The target was a multi-ubiquitin domain-containing protein from Eubacteriales, or possibly one domain of it. The site consisted of a short helix, the strands beside it and nearby loops, and the binder was a 64-residue, three-helix minibinder. All structures and outcomes here were computed, and none was tested experimentally.

Target sequence: MPGKENTNREHEEFKGTGSHNDNHGKNMVTIYVNDEAVAIHRGRQTVAEIKALGNVPATDILYQMPNYEVPLNDNDAVTIKGGERFKSCAPSGCSS

Starting binder: GEEGEYSESEFEYYYRYFRKNRTKEEFREILNEMRRMKKAGKMSERMKRNYRFLKRIYRKWLSQ

Computed backbone of the complex, before any changes:
């Protein structure tokens, strides 16, 4: 009876569950919200989070620069790669 | 919000939002990077206030 196989417990360590996203600090990039540098994760991020991290009131409208033509909704997602620039304005001031 | 302070309703709104969109670990990563920016002198007074606000969210999250 080989006793080597009684260590089957080690197979439960979830080895190779692969692409777990544990890039602590390495997935952080800088964006600009109202000209302020803001740290945020790369990838798909909600507009509501961008506003929160950029100190933008939840009621204000966010735009991605340089194009003021597309107001962003809080539930929309933006793919962040680093260096993106956003501006905000009060709802009445954002009208076209 | 109104100028000058985050209301309790804004706090609860962002608390729920981050709980839905982030893990504790991901939120901590954001705070750690903000801390680095603060130590490097790259954070305005407005963003320092926002950093304190977000830390209050995290502390509530940990206490739950």
């Amino acid at each position: 009876m080989p006793g080597k196989e009684n260590t089957n417990r080690e197979h439960e360590e979830f080895k190779g569950t692969g692409s777990h996203n544990d890039n602590h600090g390495k997935n952080m990039v800088t964006i600009y919200v109202n000209d302020e540098a803001v740290a945020i994760h790369r990838g798909r991020q909600t507009v509501a989070e961008i506003k929160a991290l950029g100190n933008v009131p939840a009621t204000d409208i966010l735009y991605q620069m340089p194009n003021y033509e597309v107001p962003l909704n809080d539930n929309d997602a933006v793919t962040i790669k680093g260096g993106e620039r956003f501006k905000s304005c009060a709802p009445s001031g954002c009208s076209s | 919000g109104e100028e000058g302070e985050y209301s309790e309703s804004e706090f609860e709104y962002y608390y729920r939002y981050f709980r839905k969109n982030r893990t504790k670990e991901e939120f901590r990563e954001i705070l750690n990077e903000m801390r680095r920016m603060k130590k490097a002198g790259k954070m305005s007074e407005r963003m320092k206030r926002n950093y304190r606000f977000l830390k209050r969210i995290y502390r509530k999250w940990l206490s739950q």

Each mutant was made from, and compared with, the best design so far, called the reference.

The first mutant was Met37Leu, in binder helix 2, where methionine rested on target Ala37. Predicted binding was preserved, and the starting design remained the reference. Leucine made the same contact, suggesting that either nonpolar side chain could cover the alanine's methyl group.

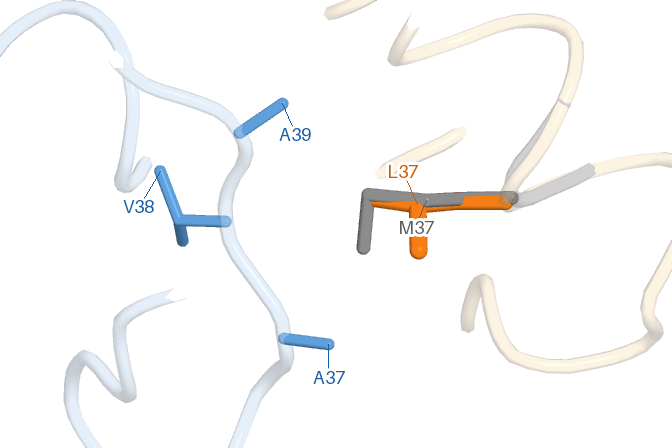
Met37Leu beside target Ala37, Val38 and Ala39, with the old side chain gray, the new one orange and target residues blue. Each close-up shows one of several predicted models, with close polar atoms joined by dashes; the text counts only contacts that most of the models share.

Arg46Ser replaced a helix 3 arginine that formed a salt bridge with target Glu36, hydrogen-bonded to the target Gly54 backbone and touched target Asn55. There was reason to expect neither stronger nor weaker binding, so it was not kept. Ser46 made a backbone hydrogen bond with target Asn55, and binder Glu10 gained a bond to the target Ala58 backbone. Either these compensated or the salt bridge was worth little.

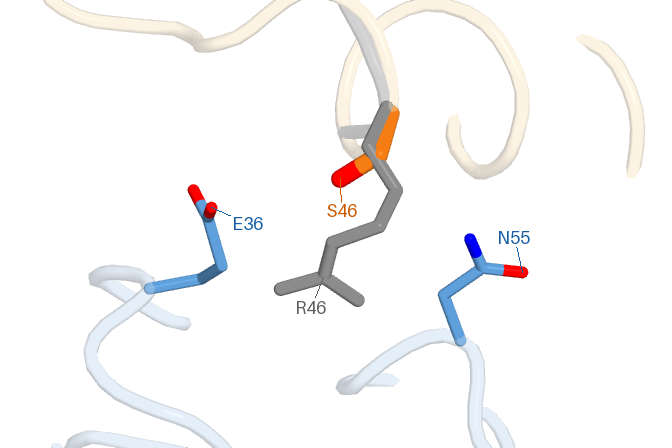
Arg46Ser with target Glu36 and Asn55.

Met47Ser shortened the neighboring residue, which lay against target Glu36. This variant was predicted to engage the target less strongly than the reference and was dropped. It could not be placed reliably, but serine may have been too short to fill the space.

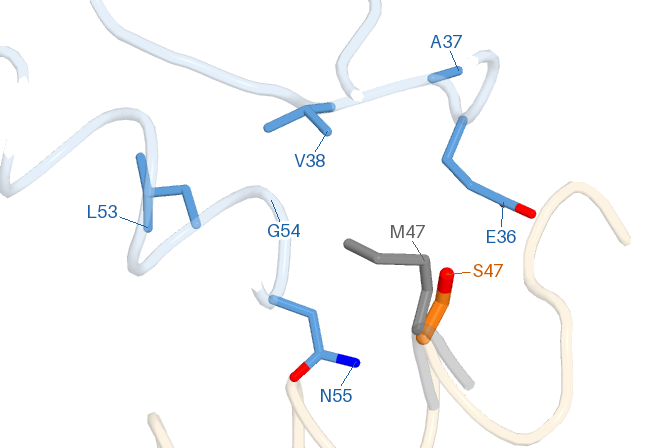
Met47Ser overlaid on the reference pose, near target Glu36, Ala37 and Leu53.

Gly1Ser/Glu10Asp/Arg22Lys changed two residues without steady contacts, plus a loop arginine that touched the target's His41, hydrogen-bonded to its Gln45 and paired with its Glu49. In the prediction, this form performed far better and became the reference. Lys22 kept the bonds to target Gln45 and Glu49, Asp10 bonded to the target Ala58 backbone, and binder Tyr14 settled against target Lys51 and Ala58. Some contacts disappeared, including binder Arg46's salt bridge. The shorter side chains may have seated helix 1 better, though no single substitution could be credited.

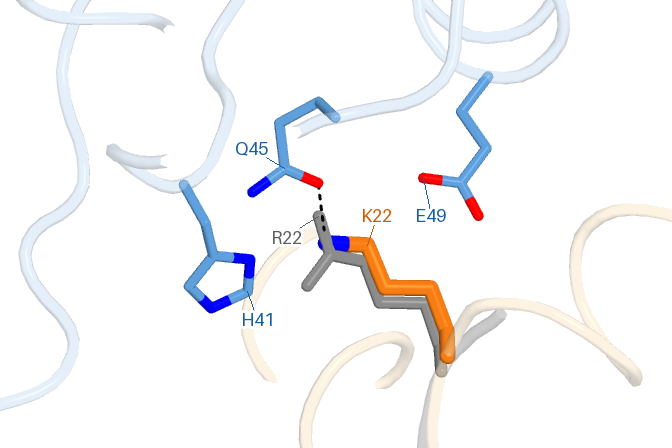
Arg22Lys with target His41, Gln45 and Glu49.

Next came Asp10Ala/Arg46Val/Leu54Arg, whose original residues met the target at the Ala58 backbone, Asn55 and Leu53, respectively. The binder was now expected to bind far less readily, and the reference stood. No dependable pose emerged. Losing the aspartate's hydrogen bond or putting a charge against target Leu53 could each have hurt, as could a β-branched valine in a helix.

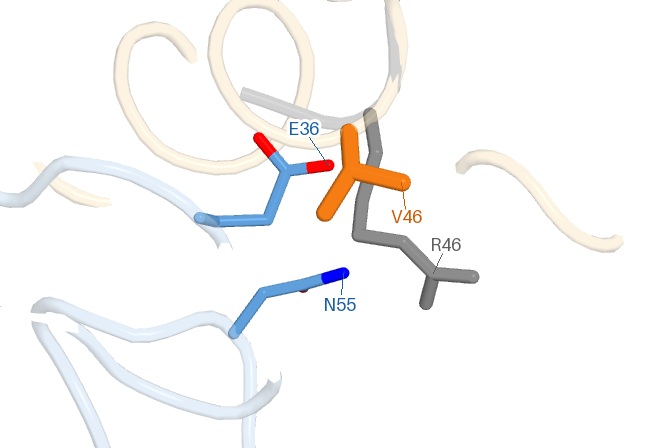
Arg46Val overlaid on the reference pose, with target Glu36 and Asn55.

Asp10Glu/Lys22Tyr altered the binder's links to the target's Ala58 backbone and to its Gln45 and Glu49. The computed verdict was a large impairment, and the pair was discarded. With no trustworthy pose, the cause was uncertain. Tyrosine could not have kept the salt bridge, and the longer glutamate may have fitted less well.

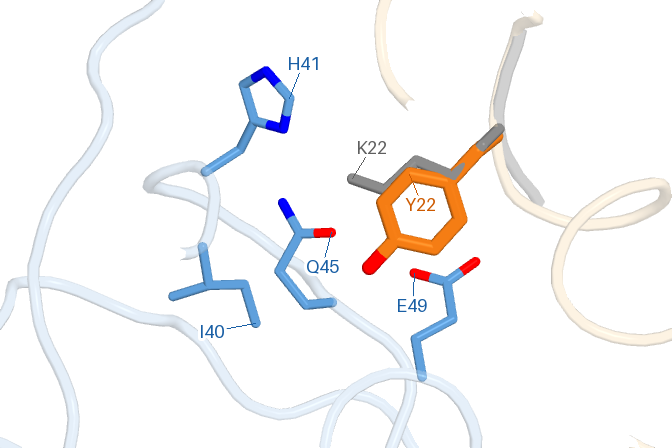
Lys22Tyr overlaid on the reference pose, near target His41, Gln45 and Glu49.

Mutant Phe18Lys/Ile30Leu/Glu33Asp replaced a ring lying across target Glu49, Ala52 and Leu53, an isoleucine against target His41 and Leu53, and a glutamate against target Met28 and Ala39. Predicted binding was greatly diminished, so the reference stayed. The binder's placement was unresolved. A lysine on the largely nonpolar face of the target helix was a plausible cause, but the other substitutions could have contributed.

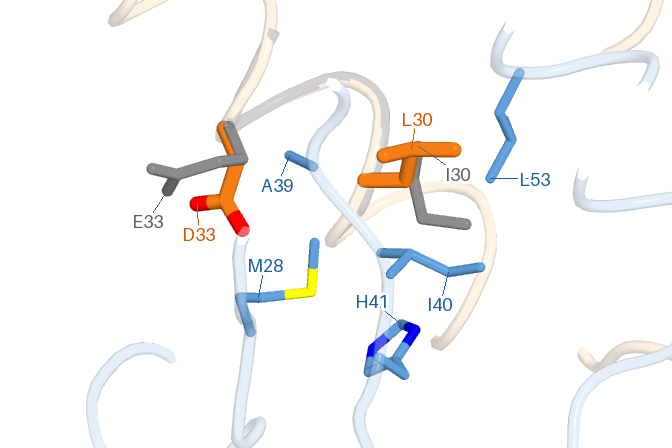
Ile30Leu and Glu33Asp overlaid on the reference pose, near target Met28, Ala39, His41 and Leu53.

In Tyr17Glu/Met47Gln, the tyrosine had touched target Ala48 and Asp74 and hydrogen-bonded to target Asn75, while the methionine had leaned on target Glu36. There was reason to expect stronger binding, and this became the reference. Glu17 retained only the Ala48 contact, whereas Gln47 stayed against Glu36 and added a hydrogen bond to the target Ala37 backbone. Binder Asn21 and Ile30 also reached target Glu49 and Met28, respectively. Glutamine offers methionine's reach with a polar tip, which may have helped, although neither substitution was tested alone.

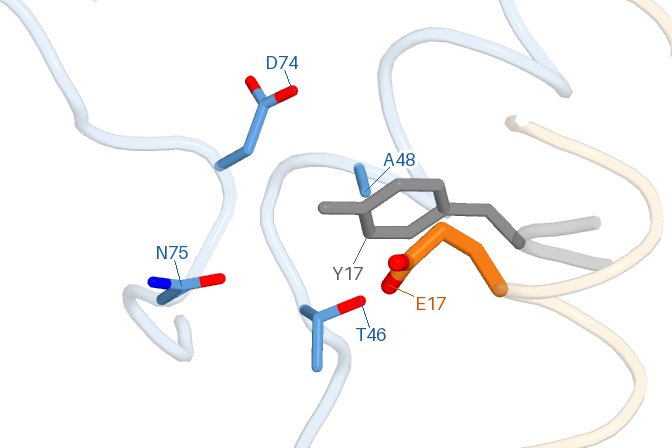
Tyr17Glu with target Thr46, Ala48, Asp74 and Asn75.

Ser1Val changed the binder's first residue, which had no stable contact with the target. The variant was predicted to engage less strongly than the reference and was set aside. Valine made no steady contact either, yet binder Asp10 lost its bond to target Ala58 and binder Leu54 left target Leu53. Local contacts did not explain these distant effects.

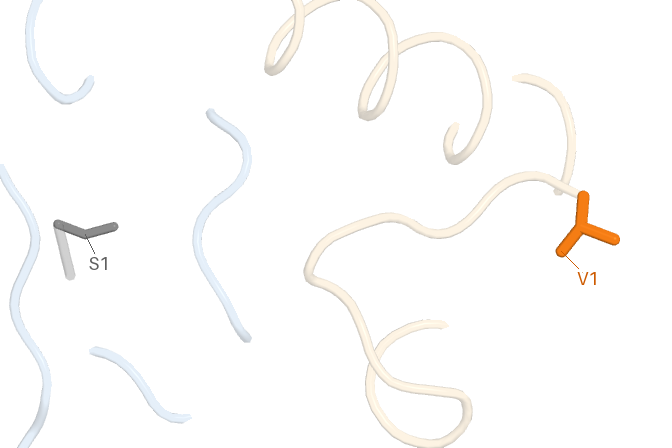
Ser1Val, with no target residue close enough to draw.

Arg35Asp/Ser44Lys replaced residues that hydrogen-bonded to the target's His11 backbone and its Glu36, respectively. This form performed on a par with the reference in the prediction and was not adopted. Neither new residue held a contact, and binder Asp10 lost its backbone partner, but binder Arg46 regained its salt bridge with target Glu36. The lost bonds were probably minor or offset by that pairing.

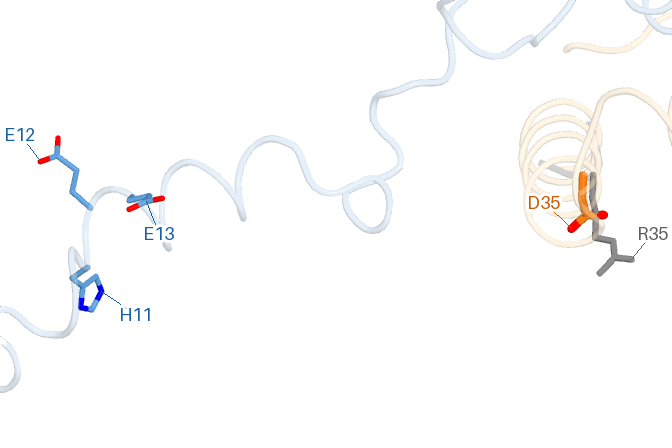
Arg35Asp with target His11, Glu12 and Glu13.

Glu5Gln/Tyr14Ser/Glu26Val involved one glutamate that grazed target Pro57 and another that touched target His41. The tyrosine covered target Lys51, Ala52 and Ala58 and hydrogen-bonded to the target backbone at Val56 and Ala58. The binder was now predicted to bind far less readily, and the set was rejected. Val26 still touched His41, but Gln5 had no steady contact and Ser14 reached only Ala52. The binder shifted, and its Tyr6 lost its bonds to the target backbone. Removing the ring that bridged the target's helix and loop seemed the likeliest cause, though it was not isolated.

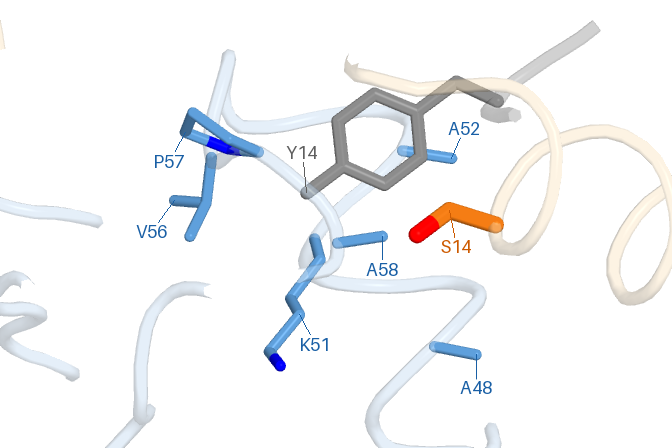
Tyr14Ser near target Lys51, Ala52, Val56 and Ala58.

Tyr6Met replaced a loop tyrosine that hydrogen-bonded to the target backbone at Ala52, Asn55 and Val56 and lay along target Asn55 to Pro57. The prediction was a probable improvement, making this the reference. Met6 simply rested against Asn55 and Val56. The shorter contact list did not explain the gain; perhaps a flexible side chain fitted the loop without the cost of stripping water from a hydroxyl.

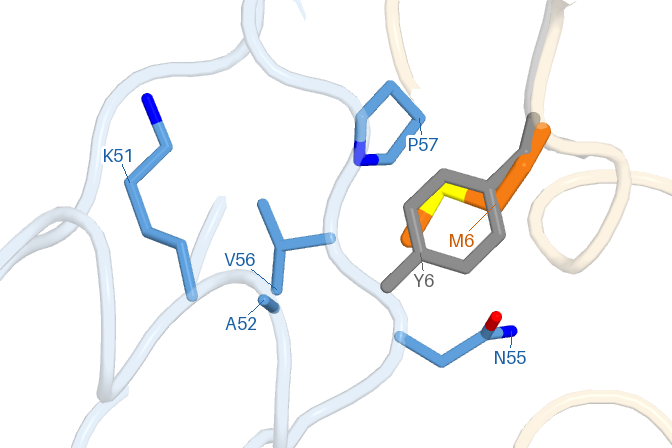
Tyr6Met near target Ala52, Asn55, Val56 and Pro57.

Mutant Asn50Tyr removed a helix 3 amide that bonded to the backbone of target Ala52 and Leu53 and touched target Asn55. Modelled binding was sharply diminished, and asparagine was retained. Tyrosine lay against Ala52 and Leu53 without those bonds. The binder shifted, gaining contacts elsewhere but pulling its Met6 and Asp10 out of their packing against the target loop. The small amide probably capped the end of the target helix in a way the bulky ring could not.

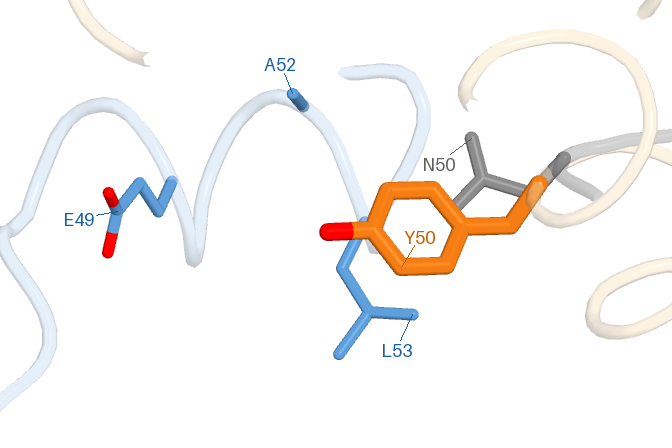
Asn50Tyr with target Glu49, Ala52 and Leu53.

Tyr13Phe/Arg36Lys changed a tyrosine that touched target Ala58 and hydrogen-bonded to target Asp74, along with an arginine lacking steady contacts. Binding was expected to be neither stronger nor weaker, so the reference stood. Phe13 lay against target Ala48, Ala58 and Asp74, suggesting that the hydroxyl was dispensable.

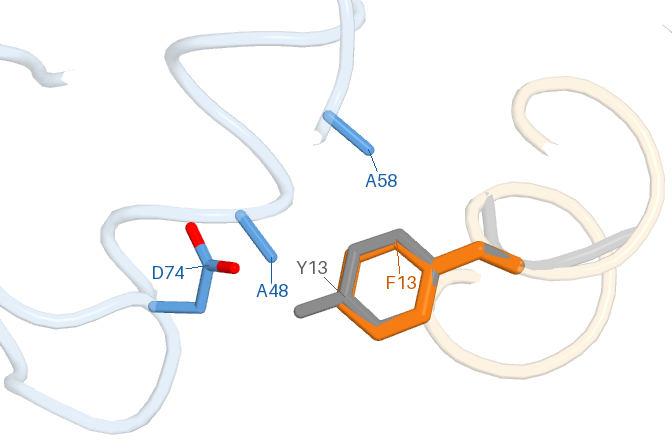
Tyr13Phe with target Ala48, Ala58 and Asp74.

Tyr14Arg/Lys22Thr/Arg46Pro replaced the ring spanning the target's helix and loop, the lysine bonded to target Gln45 and Glu49, and the arginine against target Asn55. This variant was predicted to engage far less strongly than the reference and was discarded. It had no credible pose. Lost ring packing, a lost salt bridge and a proline disturbing helix 3 were all possible causes.

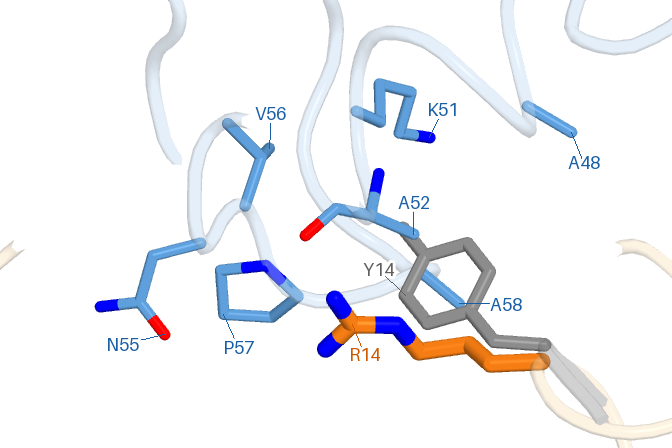
Tyr14Arg overlaid on the reference pose, near target Ala48, Lys51, Ala52, Val56 and Ala58.

Gln47Arg exchanged the glutamine that touched target Glu36 and bonded to the target Ala37 backbone. Its computed performance was level with the reference, and glutamine stayed. Arginine kept the Glu36 contact and bonded to the target Leu53 backbone instead. Taken with methionine, glutamine and serine, this suggested that length mattered more here than charge.

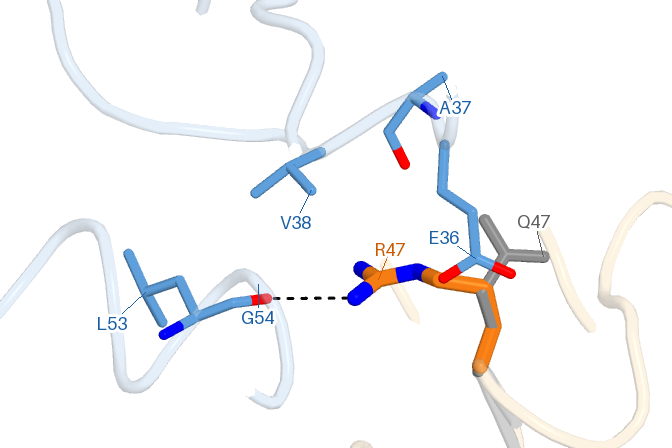
Gln47Arg near target Glu36, Ala37 and Leu53.

Phe18Leu/Lys22Tyr changed the ring on target Glu49, Ala52 and Leu53 and the lysine linked to target Gln45 and Glu49. The binder was now expected to bind far less readily, and neither substitution was kept. Leu18 no longer reached Leu53. Tyr22 did, and it kept the Gln45 hydrogen bond, but the salt bridge was gone. Reduced coverage of the target helix, the missing charge or both probably accounted for the drop.

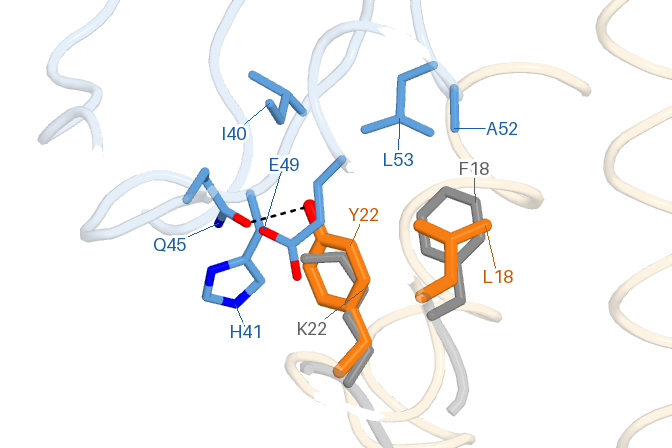
Phe18Leu and Lys22Tyr near target Gln45, Glu49, Ala52 and Leu53.

Glu26His/Arg46Leu replaced residues resting on target His41 and Asn55, respectively. The prediction was a probable wash, leaving the reference unchanged. Both new side chains kept those contacts, so neither position appeared to need its charge.

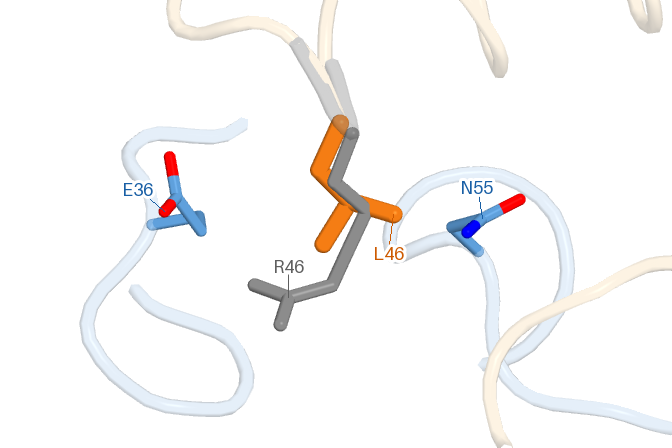
Arg46Leu with target Glu36 and Asn55.

The best design overall was Gly1Ser/Tyr6Met/Glu10Asp/Tyr17Glu/Arg22Lys/Met47Gln. It was predicted to be far better than the starting binder, with a confidently modelled interface.

Final binder: SEEGEMSESDFEYYYREFRKNKTKEEFREILNEMRRMKKAGKMSERQKRNYRFLKRIYRKWLSQ

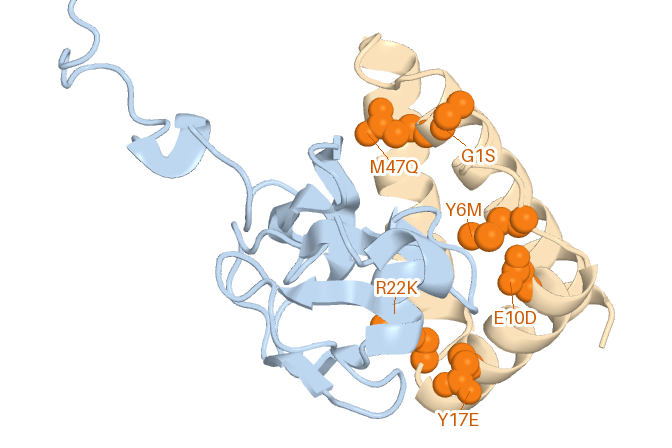
The final complex, with the target pale blue, the binder pale orange and side chains that differ from the start as orange spheres.

The predictions favored a binder that covered the target helix with aromatic rings and hydrogen-bonded to the backbone at and beyond its end. The clearest single-substitution evidence supported a small amide at binder position 50, a long side chain at 47 beside target Glu36, and methionine over tyrosine at 6. Combined mutants pointed to binder Tyr14 and Phe18 around target Ala52, Lys22 opposite target Glu49, and Asp10 at the target Ala58 backbone.

Binder positions 26, 35, 36, 37, 44 and 46 each tolerated at least one substitution, and 13 accepted phenylalanine. The predictions argued against a bulky ring at 50, serine at 47 and, for unclear reasons, valine at 1. Less directly, they also argued against removing the rings at 14 and 18 or the positive charge at 22.